User: Which surface of monooxygenase YcnE, from Clostridiaceae, does this antibody Fv cover?

Target: MITIISNNIIQEQKQQTFLSIVKKMAEESRKEKGCISYTIHQNTQNSLHYCIIEQWEDENAISYHNNTEHFKTLVPQIRECRTEQKQINHFRIMNI

Starting Fv: VH: EVQLVESGGGVVQPGRSLRLSCAASGFTFSDYWMHWVRQAPGRGLEWVAVIRWNESQKHYVDSVKGRFTISRDNSKNTLYLQMNSLRAEDTAVYFCASERRRKPSYMKYWGQGTLVTVSS VL: DIQMTQSPSSLSASVGDRVTITCRASQSNVKEVNWYQQKPGKAPNLLIFAGGKLQSGVPSRFSGSGSGTEFTLTISSLQPEDFAAYYCLQGQSYPLTFGQGTRLEIK

The predicted pose of the binder on its target:
Amino acid sequence: MITIISNNIIQEQKQQTFLSIVKKMAEESRKEKGCISYTIHQNTQNSLHYCIIEQWEDENAISYHNNTEHFKTLVPQIRECRTEQKQINHFRIMNI
Amino acid sequence: EVQLVESGGGVVQPGRSLRLSCAASGFTFSDYWMHWVRQAPGRGLEWVAVIRWNESQKHYVDSVKGRFTISRDNSKNTLYLQMNSLRAEDTAVYFCASERRRKPSYMKYWGQGTLVTVSS
Amino acid sequence: DIQMTQSPSSLSASVGDRVTITCRASQSNVKEVNWYQQKPGKAPNLLIFAGGKLQSGVPSRFSGSGSGTEFTLTISSLQPEDFAAYYCLQGQSYPLTFGQGTRLEIK
């Protein structure tokens, strides 16, 4: 199981556009068999900062996701909403 | 010997409800995703719904969303389909099928099906 | 949704013939399909999984392959017990989708 955490700082005037796009991204991503969860979180101390937390079965699930029509269509639109490059990290769950 | 046995089919009027059951034996039920697949008379196979082995995910074909509920009881090795607001288009043989939790992903075991007829 | 377009819809063939059934995915992210055989009045049975592996008890005359968005089921020498309906399935994205089926009949 792989967790992806991405941090997005959004242009103030594009918040509603961003939320509409990520809602669709989350809905389509949850249809993928390899998607365990896909959630969007707003920083309680910075309303323009959104964290996307994704859980995937394995690397093959992420590879499948990156080749979907919704990824290819929506990722560029999400990019246009950001003020800066997203910060993204991949984690393995530690069963402790 | 692996067995999947569906029950609960019958003839009902449109707008009524039915609950299908699928009793499983001969394999570790809690290791399998469970599916419902239907086949209208003289037609092809249509996937209807799935439930994850630990119940954390459910998915449906759009035509049944909001009307059908898939569920399972791992302590009884039983899969269920609650079918509400039935329509004539829901008339079909309903099969339960099992898919191994680990790769590769495929429907390995099938039941013999139970017939649901929705007519006035 | 991912569409699976299966062809032909019906096929007449003789015992001993080589037959090919194709299934085309509407999206290129589909990497494999599963194949099922269904005899009249019976449940489907798994034939081919994981991009070409035979289910236990399936004769070696059955084979599956894929290239791009096209996937094929081949029966190298048709036997009397192979006259049935055949379905492909993509199992990678919900809703899961079957091809519309191919009825294989004796000539």
């Amino acid at each position: 199981m792989i967790t992806i955490i991405s941090n997005n700082i959004i242009q103030e005037q594009k918040q509603q556009t961003f939320l509409s796009i990520v809602k669709k991204m989350a809905e389509e991503s949850r249809k993928e068999k390899g998607c365990i969860s896909y959630t969007i979180h707003q920083n309680t101390q910075n309303s323009l900062h959104y964290c996307i937390i994704e859980q995937w079965e394995d690397e093959n699930a992420i590879s499948y996701h990156n080749n979907t029509e919704h990824f290819k269509t929506l990722v560029p639109q999400i990019r246009e909403c950001r003020t800066e490059q997203k910060q993204i990290n991949h984690f393995r769950i530690m069963n402790i | 010997e692996v067995q999947l046995v569906e029950s609960g089919g019958g003839v009902v009027q449109p707008g009524r409800s039915l609950r299908l059951s699928c009793a499983a034996s001969g394999f570790t039920f809690s290791d399998y995703w469970m599916h419902w697949v239907r086949q209208a008379p003289g037609r092809g196979l249509e996937w209807v719904a799935v439930i994850r082995w630990n119940e954390s995910q459910k998915h449906y074909v759009d035509s049944v969303k909001g009307r059908f509920t898939i569920s399972r009881d791992n302590s009884k090795n039983t899969l269920y389909l609650q079918m509400n607001s039935l329509r004539a288009e829901d008339t079909a043989v309903y099969f339960c099928a099992s898919e191994r939790r680990r790769k590769p992903s495929y429907m390995k075991y099938w039941g013999q099906g139970t017939l649901v007829t929705v007519s006035s | 949704d991912i569409q699976m377009t299966q062809s032909p819809s019906s096929l007449s063939a003789s015992v001993g013939d080589r037959v090919t059934i194709t299934c085309r995915a509407s999206q290129s992210n589909v990497k494999e399909v599963n194949w099922y055989q269904q005899k009249p009045g019976k449940a489907p049975n798994l034939l081919i999984f994981a991009g070409g592996k035979l289910q236990s008890g399936v004769p070696s005359r059955f084979s599956g392959s894929g290239s791009g968005t096209e996937f094929t089921l081949t029966i190298s020498s048709l036997q009397p017990e192979d006259f049935a309906a055949y379905y492909c399935l993509q199992g990678q994205s919900y809703p899961l989708t079957f091809g519309q089926g191919t009825r294989l009949e004796i000539k």

Model: It covers a charged loop carrying target K31 and K33, and a neighbouring, largely helical patch from Y64 to E69. Numbering is sequential along each chain. All structures and outcomes here come from computation, without experimental testing.

User: Taking this design as the reference, what does light-chain S93W do?

Model: Computed binding goes down sharply. The CDR-L3 serine hydrogen-bonds to target Y64, whereas the tryptophan variant cannot be placed reliably. The rigid ring may be too bulky here.

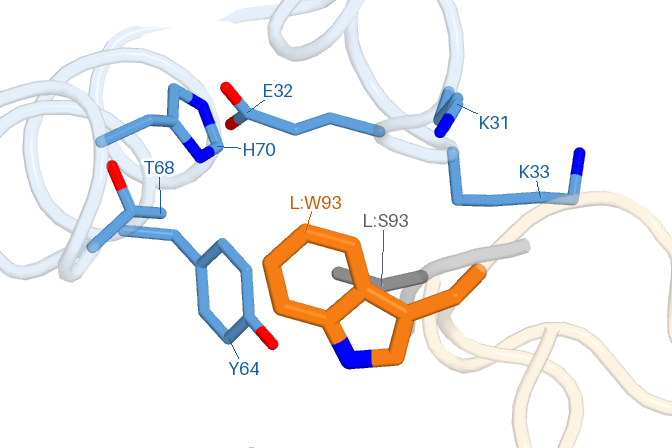
Light-chain S93W, with the old side chain gray, the new one orange, and target residues including K31, Y64 and H70 blue. Each close-up shows one of several predicted models, with close polar atoms joined by dashes; the description keeps to bonds found in a majority of the models.

User: And light-chain E32R, in CDR-L1?

Model: This is a better predicted binder and becomes the reference. Glutamate has no stable partner; arginine forms a salt bridge with target E57 and lies against target K33. That seems to outweigh the like charge of K33 and the loss of contacts from light-chain Q27 and N29 to target E69 and Y64.

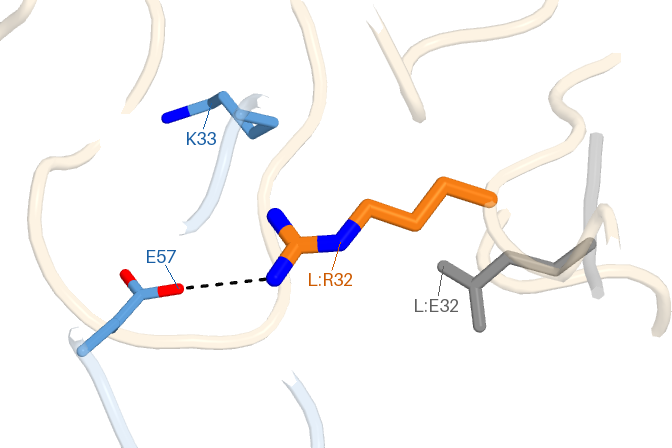
Light-chain E32R beside target K33 and E57, with the old binder overlaid on the new pose.

User: What about light-chain S93R+Y94Q?

Model: The pair is expected to reduce affinity. Where serine only grazes the target, arginine pairs with target E28 but approaches positive K31. Glutamine keeps tyrosine's backbone hydrogen bond and packing with target K31, yet loses K33. Light-chain R32 also loses its salt bridge. Neither replacement can be blamed alone.

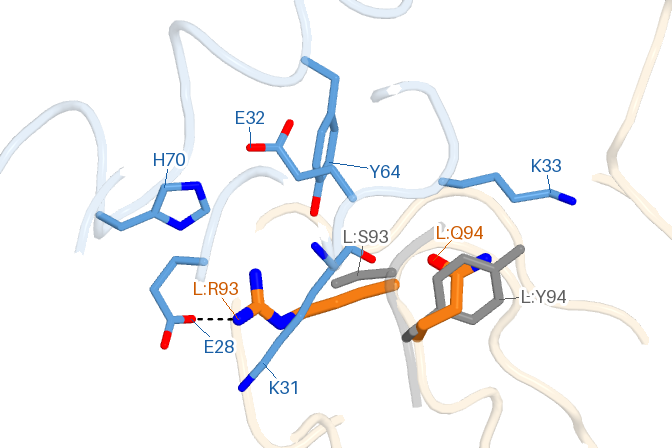
Light-chain S93R+Y94Q with target residues including E28, K31 and K33.

User: How does light-chain S93P fare?

Model: It is a much poorer predicted binder. Serine's glancing contacts give way to an uncertain pose. Proline may distort the backbone next to light-chain Y94, which hydrogen-bonds to target K31.

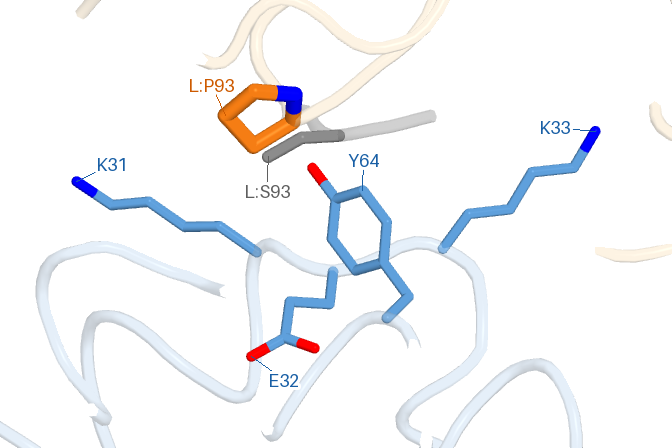
Light-chain S93P near target K31, E32, K33 and Y64.

User: And light-chain Y94L?

Model: Computed binding drops steeply, and no dependable pose emerges. Tyrosine rests against target K31 and K33; branched leucine probably cannot match its broad ring as a surface for lysine side chains.

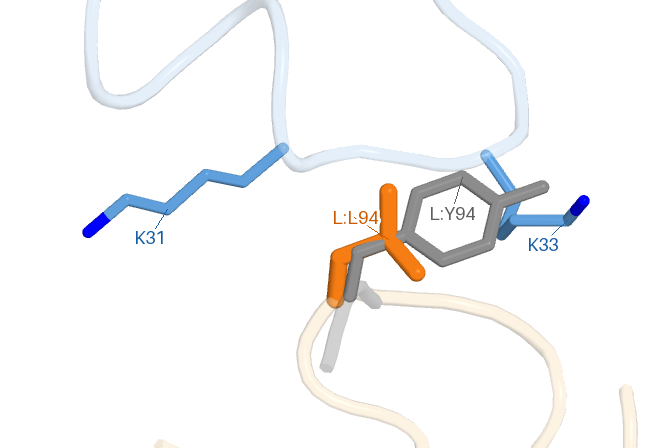
Light-chain Y94L with target K31 and K33.

User: What happens with heavy-chain S105M, in CDR-H3?

Model: Computed binding goes down. Serine brushes target K33, while methionine finds no lasting contact. Light-chain Y94 gains a hydrogen bond to that lysine, but heavy-chain K103 and light-chain R32 lose their salt bridges to target D58 and E57, which may explain the cost.

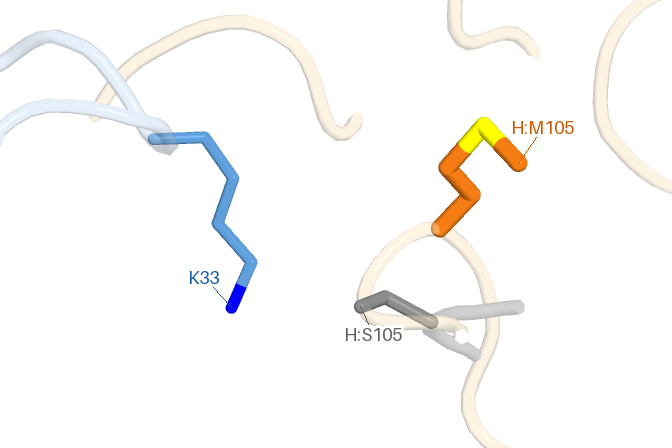
Heavy-chain S105M near target K33.

User: Does light-chain G91S change anything?

Model: Predicted affinity stays about level, so the reference stands. Glycine and serine both merely skim target K33 from this CDR-L3 position.

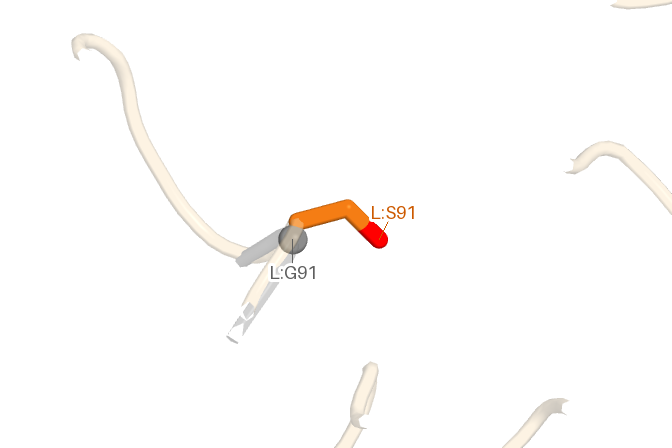
Light-chain G91S, with no target residue close enough to draw.

User: What about light-chain S93M?

Model: It is expected to enhance affinity, and joins light-chain E32R in the reference. Methionine turns serine's faint touches into packing against target K31, E32, Y64 and H70. A flexible, uncharged chain plausibly fits where tryptophan and proline cannot. Elsewhere, heavy-chain R52 meets target I36, and light-chain R32 loses its salt bridge.

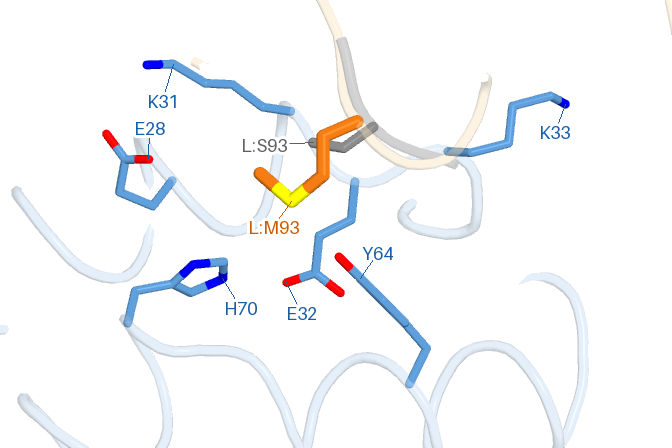
Light-chain S93M among target residues including K31, E32, Y64 and H70.

User: How does the round with heavy-chain E99L + light-chain Y94R go?

Model: Computed binding falls far below the reference, with no trustworthy pose. The replacements remove both the CDR-H3 glutamate's salt bridge to target K33 and the tyrosine ring, while adding positive charge near the target's lysines. Either could be responsible.

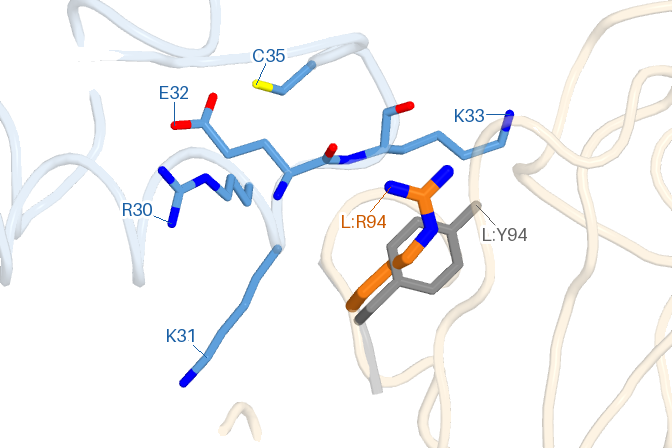
Light-chain Y94R, overlaid on the earlier design's pose, near target residues including R30, K31 and K33.

User: And heavy-chain K103G?

Model: Computed binding is essentially unchanged, and the reference keeps lysine. Glycine gives up a CDR-H3 salt bridge to target D58 and contacts nothing steadily, suggesting that this bridge contributes little.

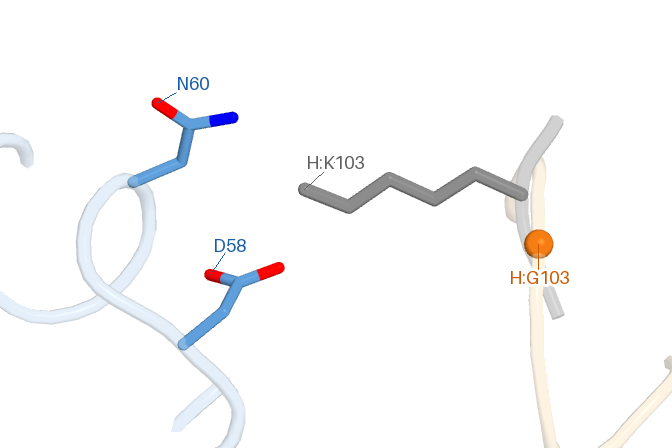
Heavy-chain K103G with target D58 and N60.

User: What does heavy-chain E99Y + light-chain Y94F do?

Model: It gives a far poorer predicted binder, whose placement is uncertain. Phenylalanine retains a ring like the one lying on target K31 and K33 but lacks the hydroxyl, and the new tyrosine cannot reproduce glutamate's salt bridge. This round does not separate their effects.

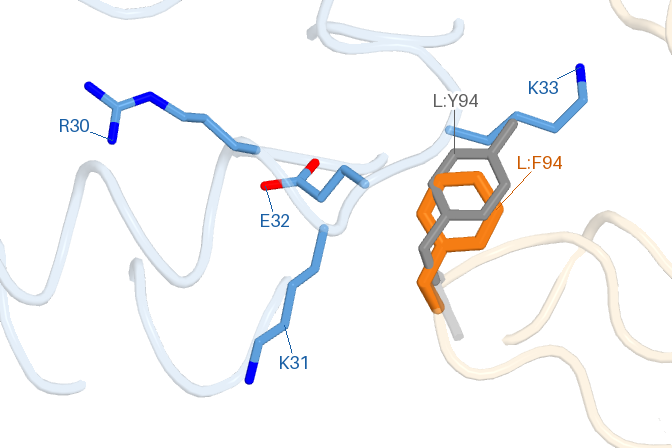
Light-chain Y94F beside target R30, K31, E32 and K33.

User: And heavy-chain E99N alone?

Model: It is expected to reduce affinity greatly, again without a reliable pose. Asparagine is polar but shorter and neutral, so target K33 appears to need glutamate's charge, reach or both. That also fits the leucine and tyrosine variants.

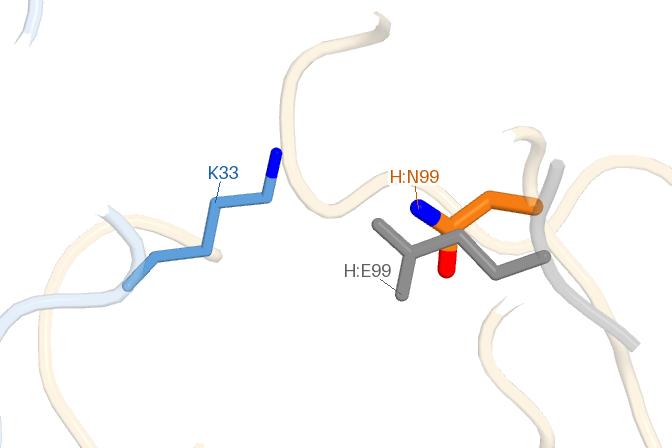
Heavy-chain E99N with target K33.

User: What about light-chain G91E?

Model: Computed binding barely moves, and glycine stays. Glutamate turns a marginal contact with target K33 into a salt bridge; the contacts do not explain why this brings no gain.

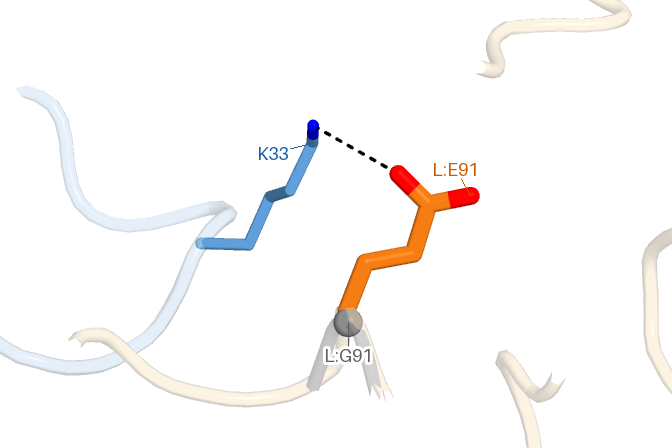
Light-chain G91E beside target K33.

User: How does heavy-chain W53E + light-chain R32E fare?

Model: Computed binding goes up substantially, making this the reference. In CDR-H2, tryptophan has no steady partner, and its replacement sits near like-charged target E57. Light-chain position 32 returns to glutamate and loses contact with target K33. Neither local change explains the gain.

Elsewhere, heavy-chain W33 now lies against target K33 and E57, and heavy-chain R52 trades target I36 for a hydrogen bond to the K33 backbone. Heavy-chain Q57 loses its bond to target C35. The interface may settle into a better fit, though neither replacement earns separate credit.

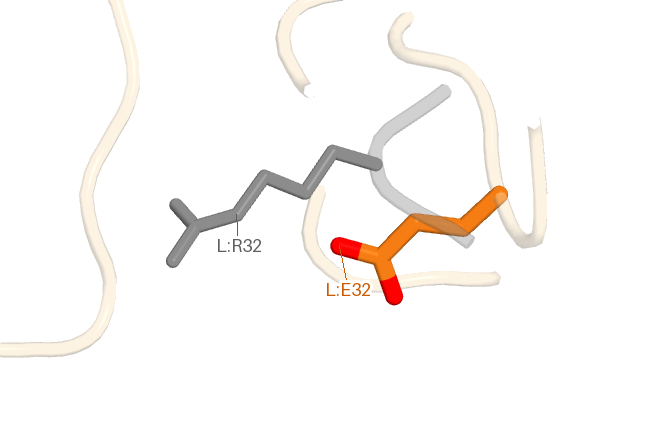
Light-chain R32E, with the old binder overlaid on the new pose and no target residue close enough to draw.

User: And light-chain G91R?

Model: This is a much poorer predicted binder. Glycine's backbone now hydrogen-bonds to target K33, whereas arginine puts a positive charge beside it, and light-chain S28 lets go of target E69. New hydrogen bonds elsewhere, to target C35, K33 and Y64, apparently cannot compensate. Since serine and glutamate are tolerated in earlier rounds, repulsion is a plausible cause.

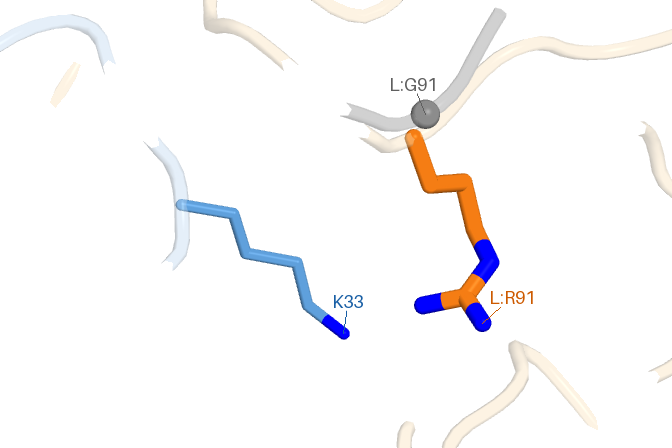
Light-chain G91R next to target K33.

User: What does light-chain M93R do?

Model: Computed binding goes down heavily. Arginine keeps contact with target K31 and pairs with E28, but abandons methionine's packing on target E32, Y64 and H70. Heavy-chain W33 also leaves target E57, and light-chain S28 loses its hydrogen bonds to target E69. The salt bridge seems unable to repay these losses and the like charge near target K31.

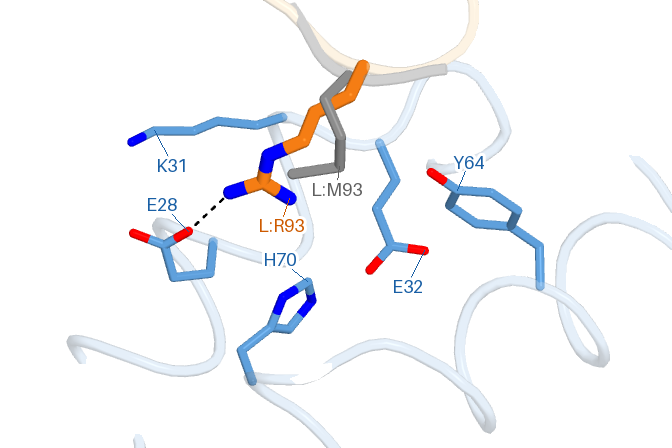
Light-chain M93R with target E28, K31, E32, Y64 and H70.

User: Which design is best overall?

Model: The one carrying heavy-chain W53E + light-chain S93M, with light-chain E32 restored. It is a far better predicted binder than the start, with a confidently modelled interface.

Final Fv: VH: EVQLVESGGGVVQPGRSLRLSCAASGFTFSDYWMHWVRQAPGRGLEWVAVIRENESQKHYVDSVKGRFTISRDNSKNTLYLQMNSLRAEDTAVYFCASERRRKPSYMKYWGQGTLVTVSS VL: DIQMTQSPSSLSASVGDRVTITCRASQSNVKEVNWYQQKPGKAPNLLIFAGGKLQSGVPSRFSGSGSGTEFTLTISSLQPEDFAAYYCLQGQMYPLTFGQGTRLEIK

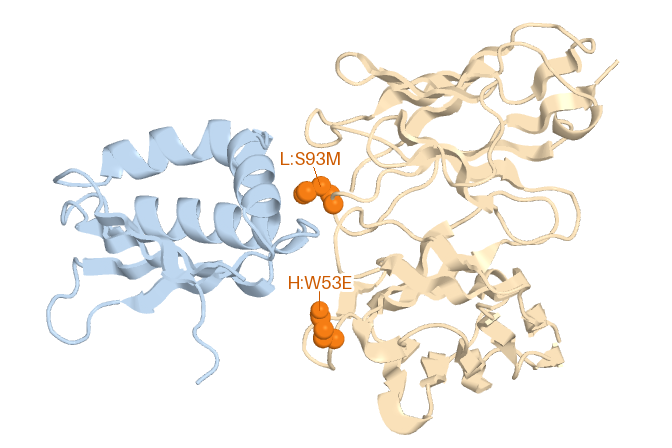
The final complex, with the target pale blue, the binder pale orange and side chains differing from the start as orange spheres.

User: What does this target want from a binder?

Model: The predictions favor surrounding target K33 with an acid at heavy-chain 99, aromatic rings from heavy-chain W33 and light-chain Y94, and hydrogen bonds from heavy-chain R52 and the backbone of light-chain G91 and Q92. At light-chain 93 they favor flexible, nonpolar methionine against target Y64 and H70, while light-chain S28, N29 and K31 hold the target's Y64 to E69 patch. Glutamates at heavy-chain 53 and light-chain 32 are supported only as a pair.

They disfavor losing heavy-chain E99 or light-chain Y94, arginine at light-chain 91 or 93, tryptophan or proline at light-chain 93, and methionine at heavy-chain 105. An extra salt bridge alone is no assurance that computed binding goes up.